The binder covered a mostly helical face of a toxin from Gammaproteobacteria, where leucines, a tryptophan and a tyrosine lay among acidic and other polar side chains.

Target sequence: MTLQIHKQALAEQDLLDIWLYSYQQWGEAQADHYLDELNTAMQGLIDYPLAYRERLEFSPPVRICHHARHLIVYVVAERYLHIVRVLHESMDIEVLLSD

The binder was a 122-residue nanobody that began as: QVQLVESGGGSVQAGGSLRLSCAASGSLFEFLLAGWYRQAPGKQRELVAAISIGGGAAYADFVKGRFTISRDNAKNTVYLQMNSLKPEDTAVYYCKASLDPLYFSSGRYDYWGQGTQVTVSS

Computed backbone of the complex, before any changes:
Amino acid sequence: MTLQIHKQALAEQDLLDIWLYSYQQWGEAQADHYLDELNTAMQGLIDYPLAYRERLEFSPPVRICHHARHLIVYVVAERYLHIVRVLHESMDIEVLLSD
Amino acid sequence: QVQLVESGGGSVQAGGSLRLSCAASGSLFEFLLAGWYRQAPGKQRELVAAISIGGGAAYADFVKGRFTISRDNAKNTVYLQMNSLKPEDTAVYYCKASLDPLYFSSGRYDYWGQGTQVTVSS
């Protein structure tokens, strides 16, 4: 049984912001390519959903996969792998995830 | 089916201003990402400006602060305010909107307008 990916609303907003920033810095082709890389990384989590430890310092606990310049923040529940956020590695994740 | 209708193009003298509008019709969809592209004769279509549903925007380097993209979500409309126009800005301007930009590489959820001509005279 394969988990299904569900992106939460804030994660979708994060991805839009990443595209805009990447476009501004490196242009459309690179922005498209980077978003494809992130999507591939998120799809790849299905194969090893528990490979990253649960971070109990957050409520609810989350798992974090570091891909390139971003952190893919997710949880596994029932038949879904929920993408909670996609945050730049320099961001203060304790502040951003307290909401 | 979503249809994008551009308006506001036309002829203007160098230094003038135009405001382009792009209204979505037909379907009750919200654009997650929308933008303006332009194509001059003999050139490739190039992105001018993009805006997300949350209001974040990006601009091509050649804009240099002269254009402003904005959106009115209640009217499902995207605008491009073009100031300090130059003859080099002469092109057909196309509106593009995406309902699901997470499939960027495929273009499956992208919609294009038919274009509006902008002509800037010396």
């Amino acid at each position: 049984m394969t988990l299904q990916i569900h992106k939460q609303a804030l994660a979708e907003q994060d991805l839009l912001d990443i595209w805009l920033y990447s476009y501004q810095q490196w242009g459309e082709a690179q922005a498209d390519h980077y978003l494809d890389e992130l999507n591939t990384a998120m799809q790849g989590l299905i194969d090893y959903p528990l490979a990253y430890r649960e971070r109990l310092e957050f409520s609810p606990p989350v798992r974090i996969c570091h891909h390139a310049r971003h952190l893919i923040v997710y949880v596994v529940a029932e038949r879904y792998l929920h993408i909670v956020r996609v945050l730049h590695e320099s961001m203060d994740i304790e502040v951003l995830l307290s909401d | 089916q979503v249809q994008l209708v551009e308006s506001g193009g036309g002829s203007v003298q160098a230094g003038g201003s135009l405001r382009l509008s792009c209204a979505a019709s037909g379907s009750l969809f919200e654009f997650l990402l929308a933008g303006w592209y332009r194509q001059a004769p003999g050139k490739q279509r190039e992105l001018v400006a993009a805006i997300s549903i949350g209001g974040g925007a990006a601009y091509a380097d050649f804009v240099k602060g002269r254009f402003t993209i904005s959106r009115d979500n209640a009217k499902n409309t995207v605008y491009l305010q073009m100031n300090s126009l130059k003859p080099e800005d002469t092109a057909v301007y196309y509106c593009k909107a995406s309902l699901d930009p997470l499939y960027f590489s495929s273009g499956r959820y992208d919609y294009w307008g038919q274009g509006t001509q902008v002509t800037v005279s010396s």

All structures and outcomes here reflect a model's prediction of the interface, and none was measured at the bench. Residues are numbered sequentially along each chain, not by an antibody scheme. Each round mutated the parent sequence, meaning the best design so far.

## Round 1: Tyr103Leu

Tyr103Leu changed a CDR3 residue that had no consistent contact with the target. Relative to the parent sequence, predicted affinity was neither raised nor lowered, and the mutation was not kept. Leucine found no lasting partner either, suggesting that this position contributed little. Elsewhere, binder Leu32 lost contact with target Leu16.

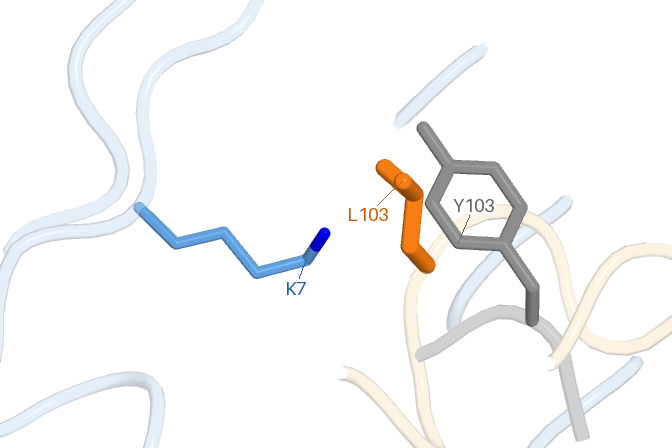
Tyr103Leu near target Lys7, with the old binder laid onto the new pose, the old side chain gray, the new one orange and target residues blue. Here and below, any dashes link polar atoms that lie close in one sampled model; a bond that most other predictions lack is treated as absent in the text.

## Round 2: Ser105Ile

Ser105 in CDR3 hydrogen-bonded to target Asp36. Under Ser105Ile, modelled affinity went down, so the parent sequence stood. The variant could not be placed reliably. Isoleucine has no hydroxyl, and in this background it may have gained too little to offset the lost bond.

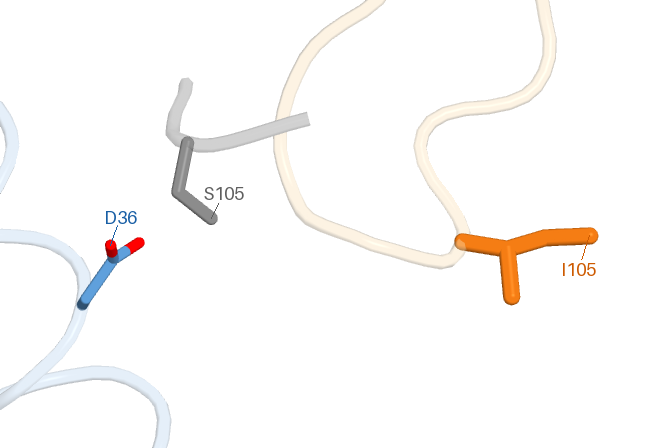
Ser105Ile beside target Asp36, with the variant laid onto the parent's pose.

## Round 3: Leu32Ile and Ala57Tyr

Leu32 in CDR1 rested on target Leu16, while Ala57 in CDR2 grazed target Leu20 and Gln24. Following Leu32Ile and Ala57Tyr, predicted binding was greatly reduced, and both were discarded. No dependable pose emerged. Altered branching at 32 or added bulk at 57 could have been responsible.

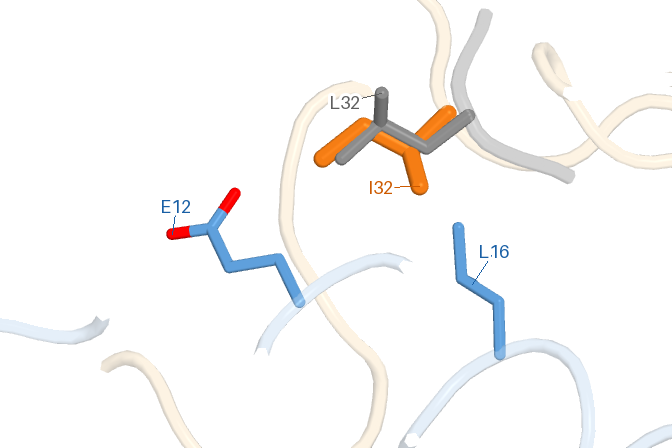
Leu32Ile with target Glu12 and Leu16.

## Round 4: Ala58Asn

Ala58 in CDR2 sat against target Tyr23 and Gln24. Per the model, Ala58Asn probably impaired recognition severely, and alanine stayed. The variant's placement was uncertain, but a larger, polar side chain plausibly fitted poorly where a methyl group had nestled.

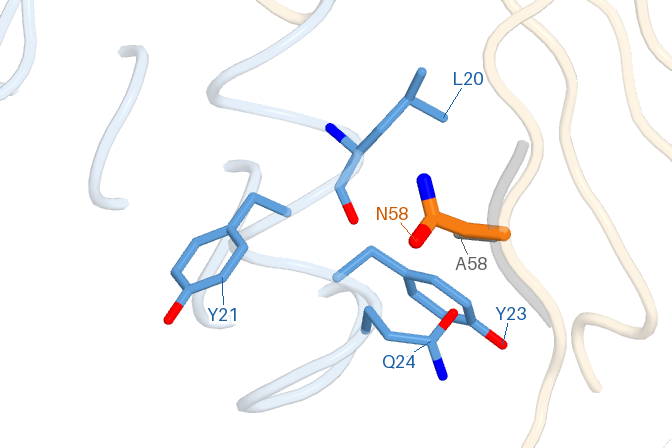
Ala58Asn laid onto the parent's pose, with target Leu20, Tyr21, Tyr23 and Gln24.

## Round 5: Ser52Asn and Phe104Asn

Ser52Asn changed a CDR2 residue touching target Leu16, and Phe104Asn replaced a CDR3 ring lying against target Trp19, Asp32 and Leu35. Computed affinity was lowered relative to the parent sequence, which was retained. The model settled on no clear arrangement. Losing the aromatic ring was a likely cost, though neither mutation was tested alone.

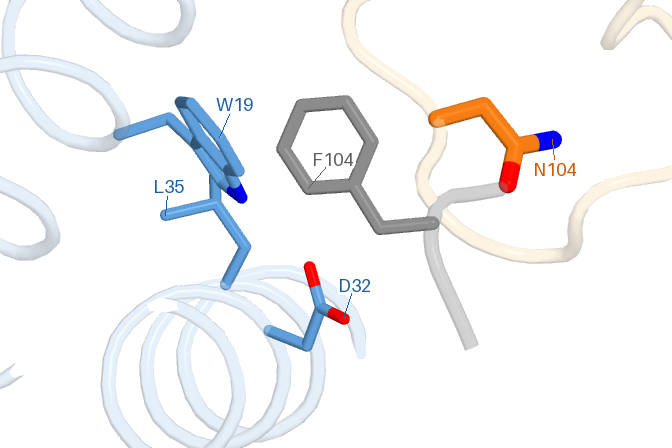
Phe104Asn laid onto the parent's pose, with target Trp19, Asp32 and Leu35.

## Round 6: Pro101Val

Pro101 in CDR3 touched target Leu16. Under Pro101Val, predicted affinity went up, and the variant became the parent sequence. Valine kept that contact and also reached target Leu15 and Trp19. Its compact, branched side chain probably filled this hydrophobic patch better, and removing proline may also have let the loop adjust.

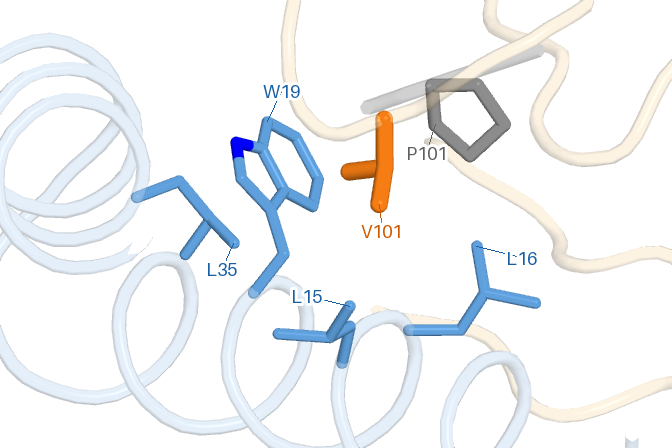
Pro101Val with target Leu15, Leu16, Trp19 and Leu35.

## Round 7: Ser105Ile

Binder Ser105 now leaned on target Asp32 while hydrogen-bonding to Asp36. Following Ser105Ile, modelled binding was enhanced, and the mutation was carried forward. Isoleucine lay against target Trp19, Asp32 and Leu35. Binder Leu33 gained contact with target Leu16, while binder Leu102 left target Lys7 and Leu15.

The only difference from round 2 was Val101, which may have positioned the loop so that nonpolar packing outweighed the lost hydrogen bond.

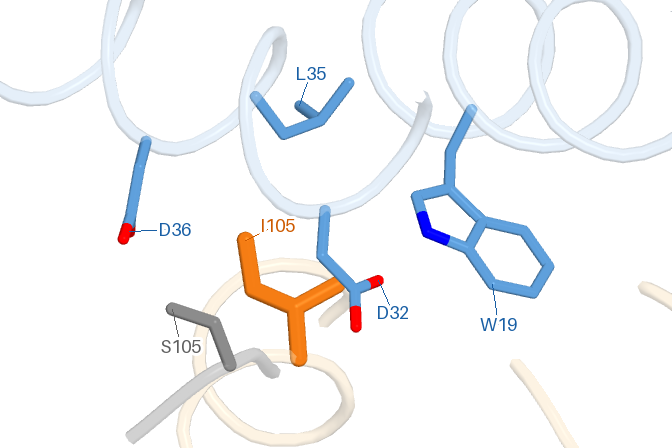
Ser105Ile with target Trp19, Asp32, Leu35 and Asp36.

## Round 8: Leu33Lys and Leu102Met

Leu33 in CDR1 covered target Leu16 and Trp19, and Leu102 in CDR3 met target Asn39. Per the model, Leu33Lys with Leu102Met probably impaired recognition badly, and neither was adopted. No trustworthy pose resulted. Burying lysine's charge against hydrophobic residues would be costly, although methionine may have contributed.

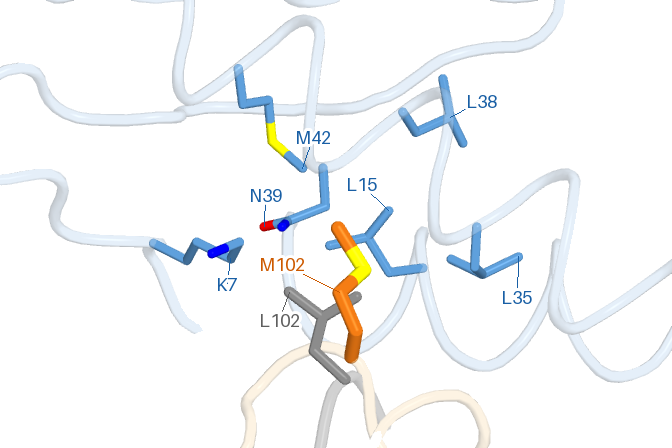
Leu102Met with target Lys7, Leu15, Leu35, Leu38, Asn39 and Met42.

## Round 9: Val101Tyr

Val101Tyr replaced the binder valine that contacted target Leu15, Leu16 and Trp19. Relative to the parent sequence, expected affinity was sharply lowered, so valine remained. The complex could not be modelled with confidence, but tyrosine was presumably too large for a space that had accommodated proline and valine.

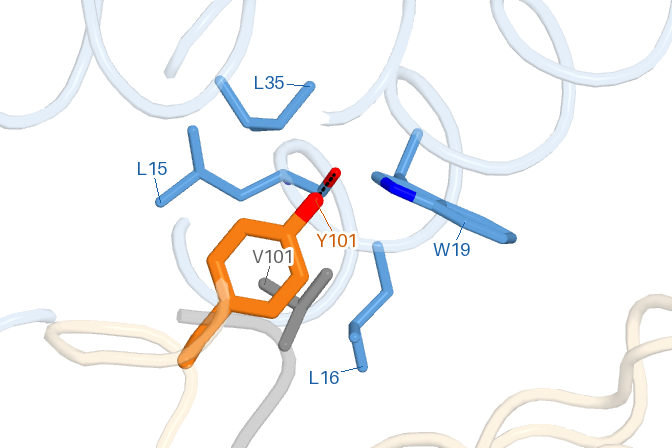
Val101Tyr with target Leu15, Leu16, Trp19 and Leu35.

## Round 10: Ala50Leu and Ala58Phe

In CDR2, Ala50 abutted target Trp19, and Ala58 met target Leu20, Tyr23 and Gln24. Under Ala50Leu and Ala58Phe, computed affinity went down steeply, and both were dropped.

Leu50 only brushed target Trp19 and Leu20, and Phe58 held Leu20 and Gln24 without Tyr23. Binder Leu33 lost target Trp19, and framework Tyr37 lost its hydrogen bond to target Glu28. Binder Leu32 shifted from target Leu16 to Glu12, while binder Leu102 regained target Lys7. The combined bulk seemed to have pushed the binder out of its seat.

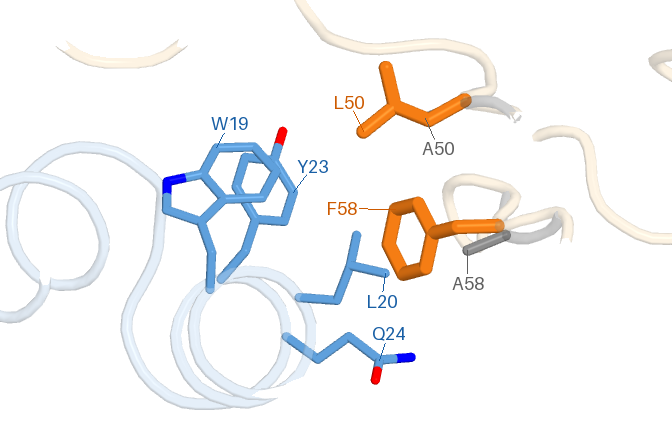
Ala58Phe and Ala50Leu with target Trp19, Leu20, Tyr23 and Gln24, the old binder laid onto the new pose.

## Round 11: Ala57Asn

Binder Ala57 skimmed target Leu20 and Gln24. Following Ala57Asn, predicted binding was essentially unaltered, and the parent sequence stood. Asparagine touched the same residues just as lightly, as might be expected at the rim of an interface.

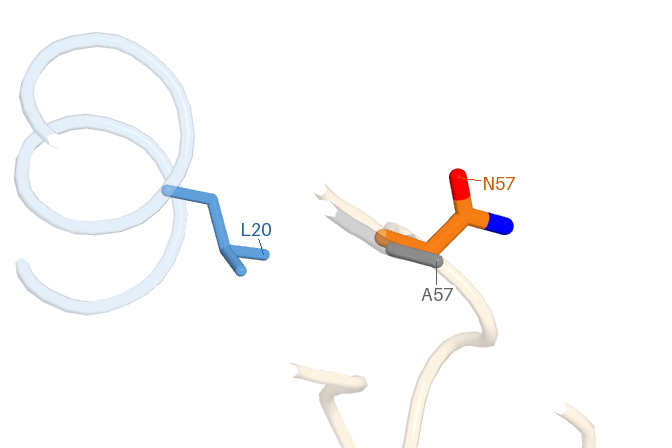
Ala57Asn beside target Leu20.

## Round 12: Ala58Tyr and Ile105Leu

Binder Ala58 sat against target Leu20, Tyr23 and Gln24, and binder Ile105 against target Trp19, Asp32 and Leu35. Per the model, Ala58Tyr with Ile105Leu probably weakened recognition greatly, and the pair was set aside. The pose was unresolved. Crowding at 58 would fit rounds 4 and 10, but a cost from Leu105 could not be excluded.

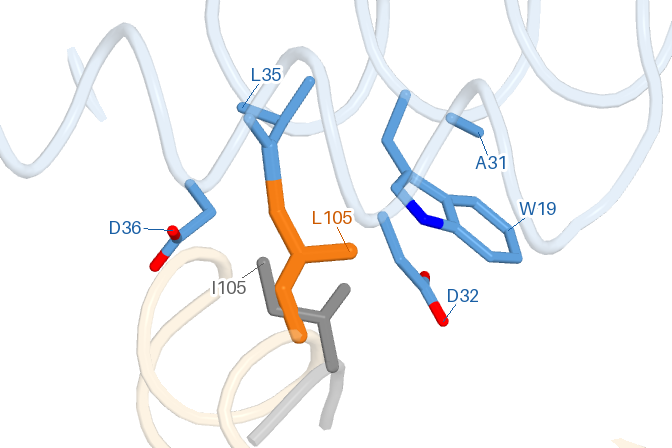
Ile105Leu with target Trp19, Ala31, Asp32, Leu35 and Asp36.

## Round 13: Leu32Gln

Leu32Gln altered the CDR1 leucine resting on target Leu16. Predicted affinity was lowered relative to the parent sequence, which kept its leucine. Glutamine still reached Leu16, so the likely cause was the poorer match of a polar amide to a hydrocarbon surface.

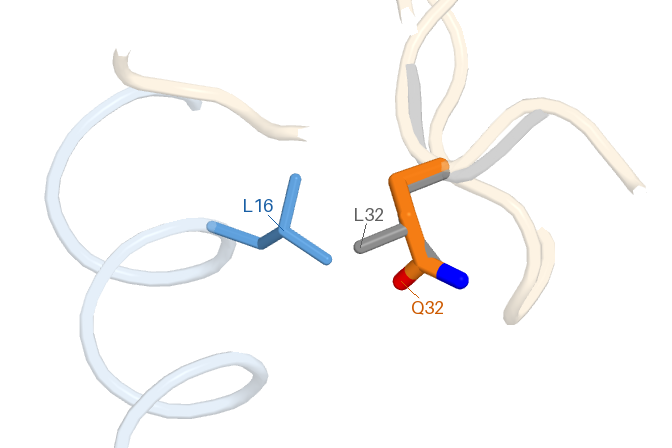
Leu32Gln beside target Leu16.

## Round 14: Ser52Thr and Phe104Trp

By now binder Ser52 only grazed target Leu20, and binder Phe104 lay on target Trp19. Under Ser52Thr and Phe104Trp, modelled affinity went up, and both entered the parent sequence.

Thr52 packed against Leu20, and Trp104 stayed on Trp19. Binder Ile105 exchanged target Trp19 for Asp36, and binder Leu33 lost target Leu16. Threonine's extra methyl group, the broader ring or both may have improved the fit.

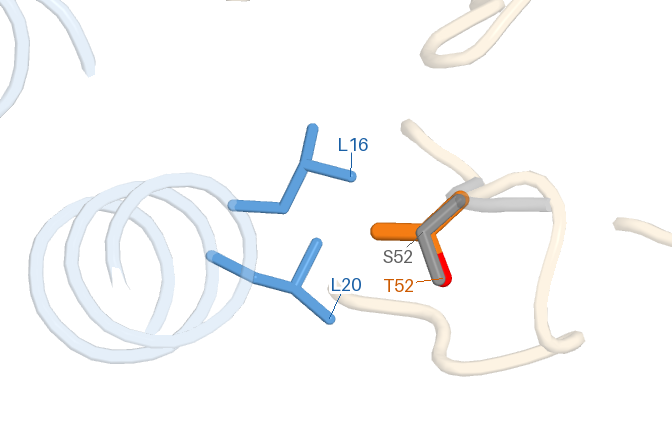
Ser52Thr with target Leu16 and Leu20.

## Round 15: Ser98Ala and Leu99Arg

Neither Ser98 nor Leu99 in CDR3 had a persistent target contact. Following Ser98Ala and Leu99Arg, computed binding was about the same, and neither was kept. The new residues also stayed clear of the target, which probably explained why even a charge was tolerated. Binder Leu33 regained target Leu16.

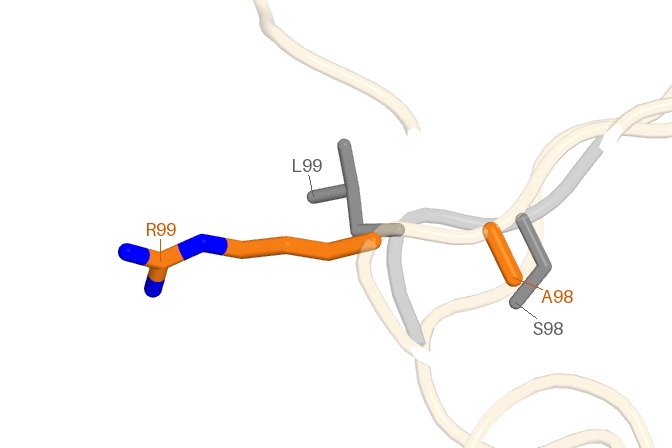
Ser98Ala and Leu99Arg, with no target residue near enough to draw.

## Round 16: Gly56Asn and Asp100Ser

Gly56 in CDR2 brushed target Leu20, and Asp100 in CDR3 sat near the like charge of target Glu12. Per the model, Gly56Asn with Asp100Ser probably left recognition intact, and the parent sequence was retained.

Asn56 lightly touched target Asp17 and Leu20, and Ser100 grazed Glu12. Binder Leu33 picked up target Leu16, and binder Val101 reached target Leu35. The contacts did not explain why removing the apparent repulsion brought no gain.

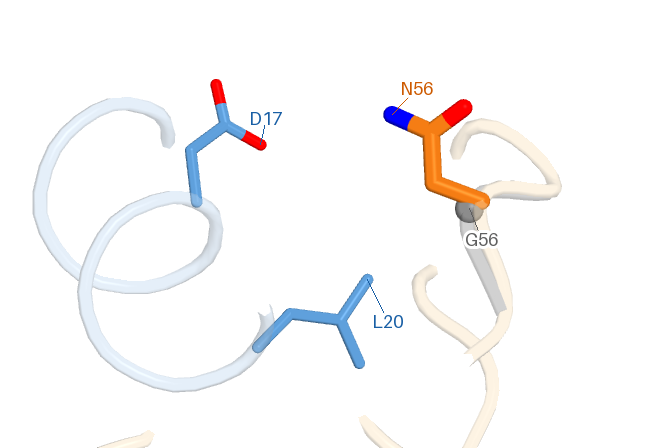
Gly56Asn with target Asp17 and Leu20.

## What the predictions favored

The best design came from round 14 and carried Ser52Thr, Pro101Val, Phe104Trp and Ser105Ile. It had a confidently modelled interface and was predicted to bind far better than the starting nanobody.

Final sequence: QVQLVESGGGSVQAGGSLRLSCAASGSLFEFLLAGWYRQAPGKQRELVAAITIGGGAAYADFVKGRFTISRDNAKNTVYLQMNSLKPEDTAVYYCKASLDVLYWISGRYDYWGQGTQVTVSS

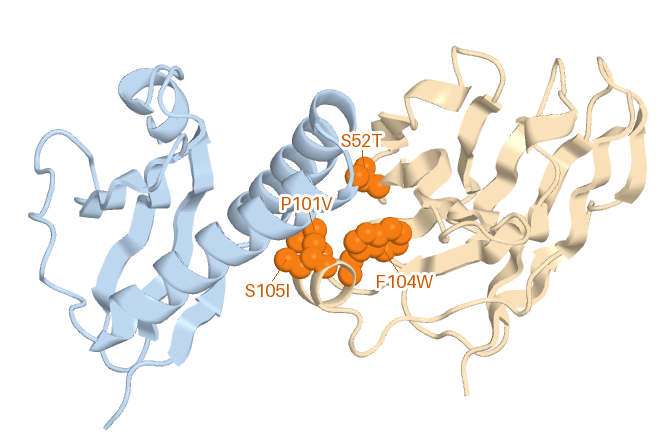
The final complex, with the target pale blue, the binder pale orange and side chains that differ from the start as orange spheres.

The predictions favored close nonpolar packing around target Trp19 and its neighboring leucines. In CDR3, that meant a compact valine at 101, an aromatic ring at 104 and isoleucine at 105, which helped only once Val101 was present. Trp104 and CDR2 Thr52 were supported as a pair. Binder leucines at 32 and 33 covered target Leu16 and Trp19, while alanines at 50 and 58 appeared to let CDR2 sit close. Polar anchors, never mutated, included hydrogen bonds from binder Tyr37 to target Glu28 and backbone hydrogen bonds with target Tyr23 and Gln24.

The predictions argued against enlarging binder Ala58, placing a bulky ring at 101 or making 32 polar. With less certainty, because the mutations came in pairs, they also disfavored charge at 33, bulk at 50 and a small polar residue at 104. Mutations at binder positions 56, 98, 99, 100 and 103, like asparagine at 57, offered no clear predicted gain.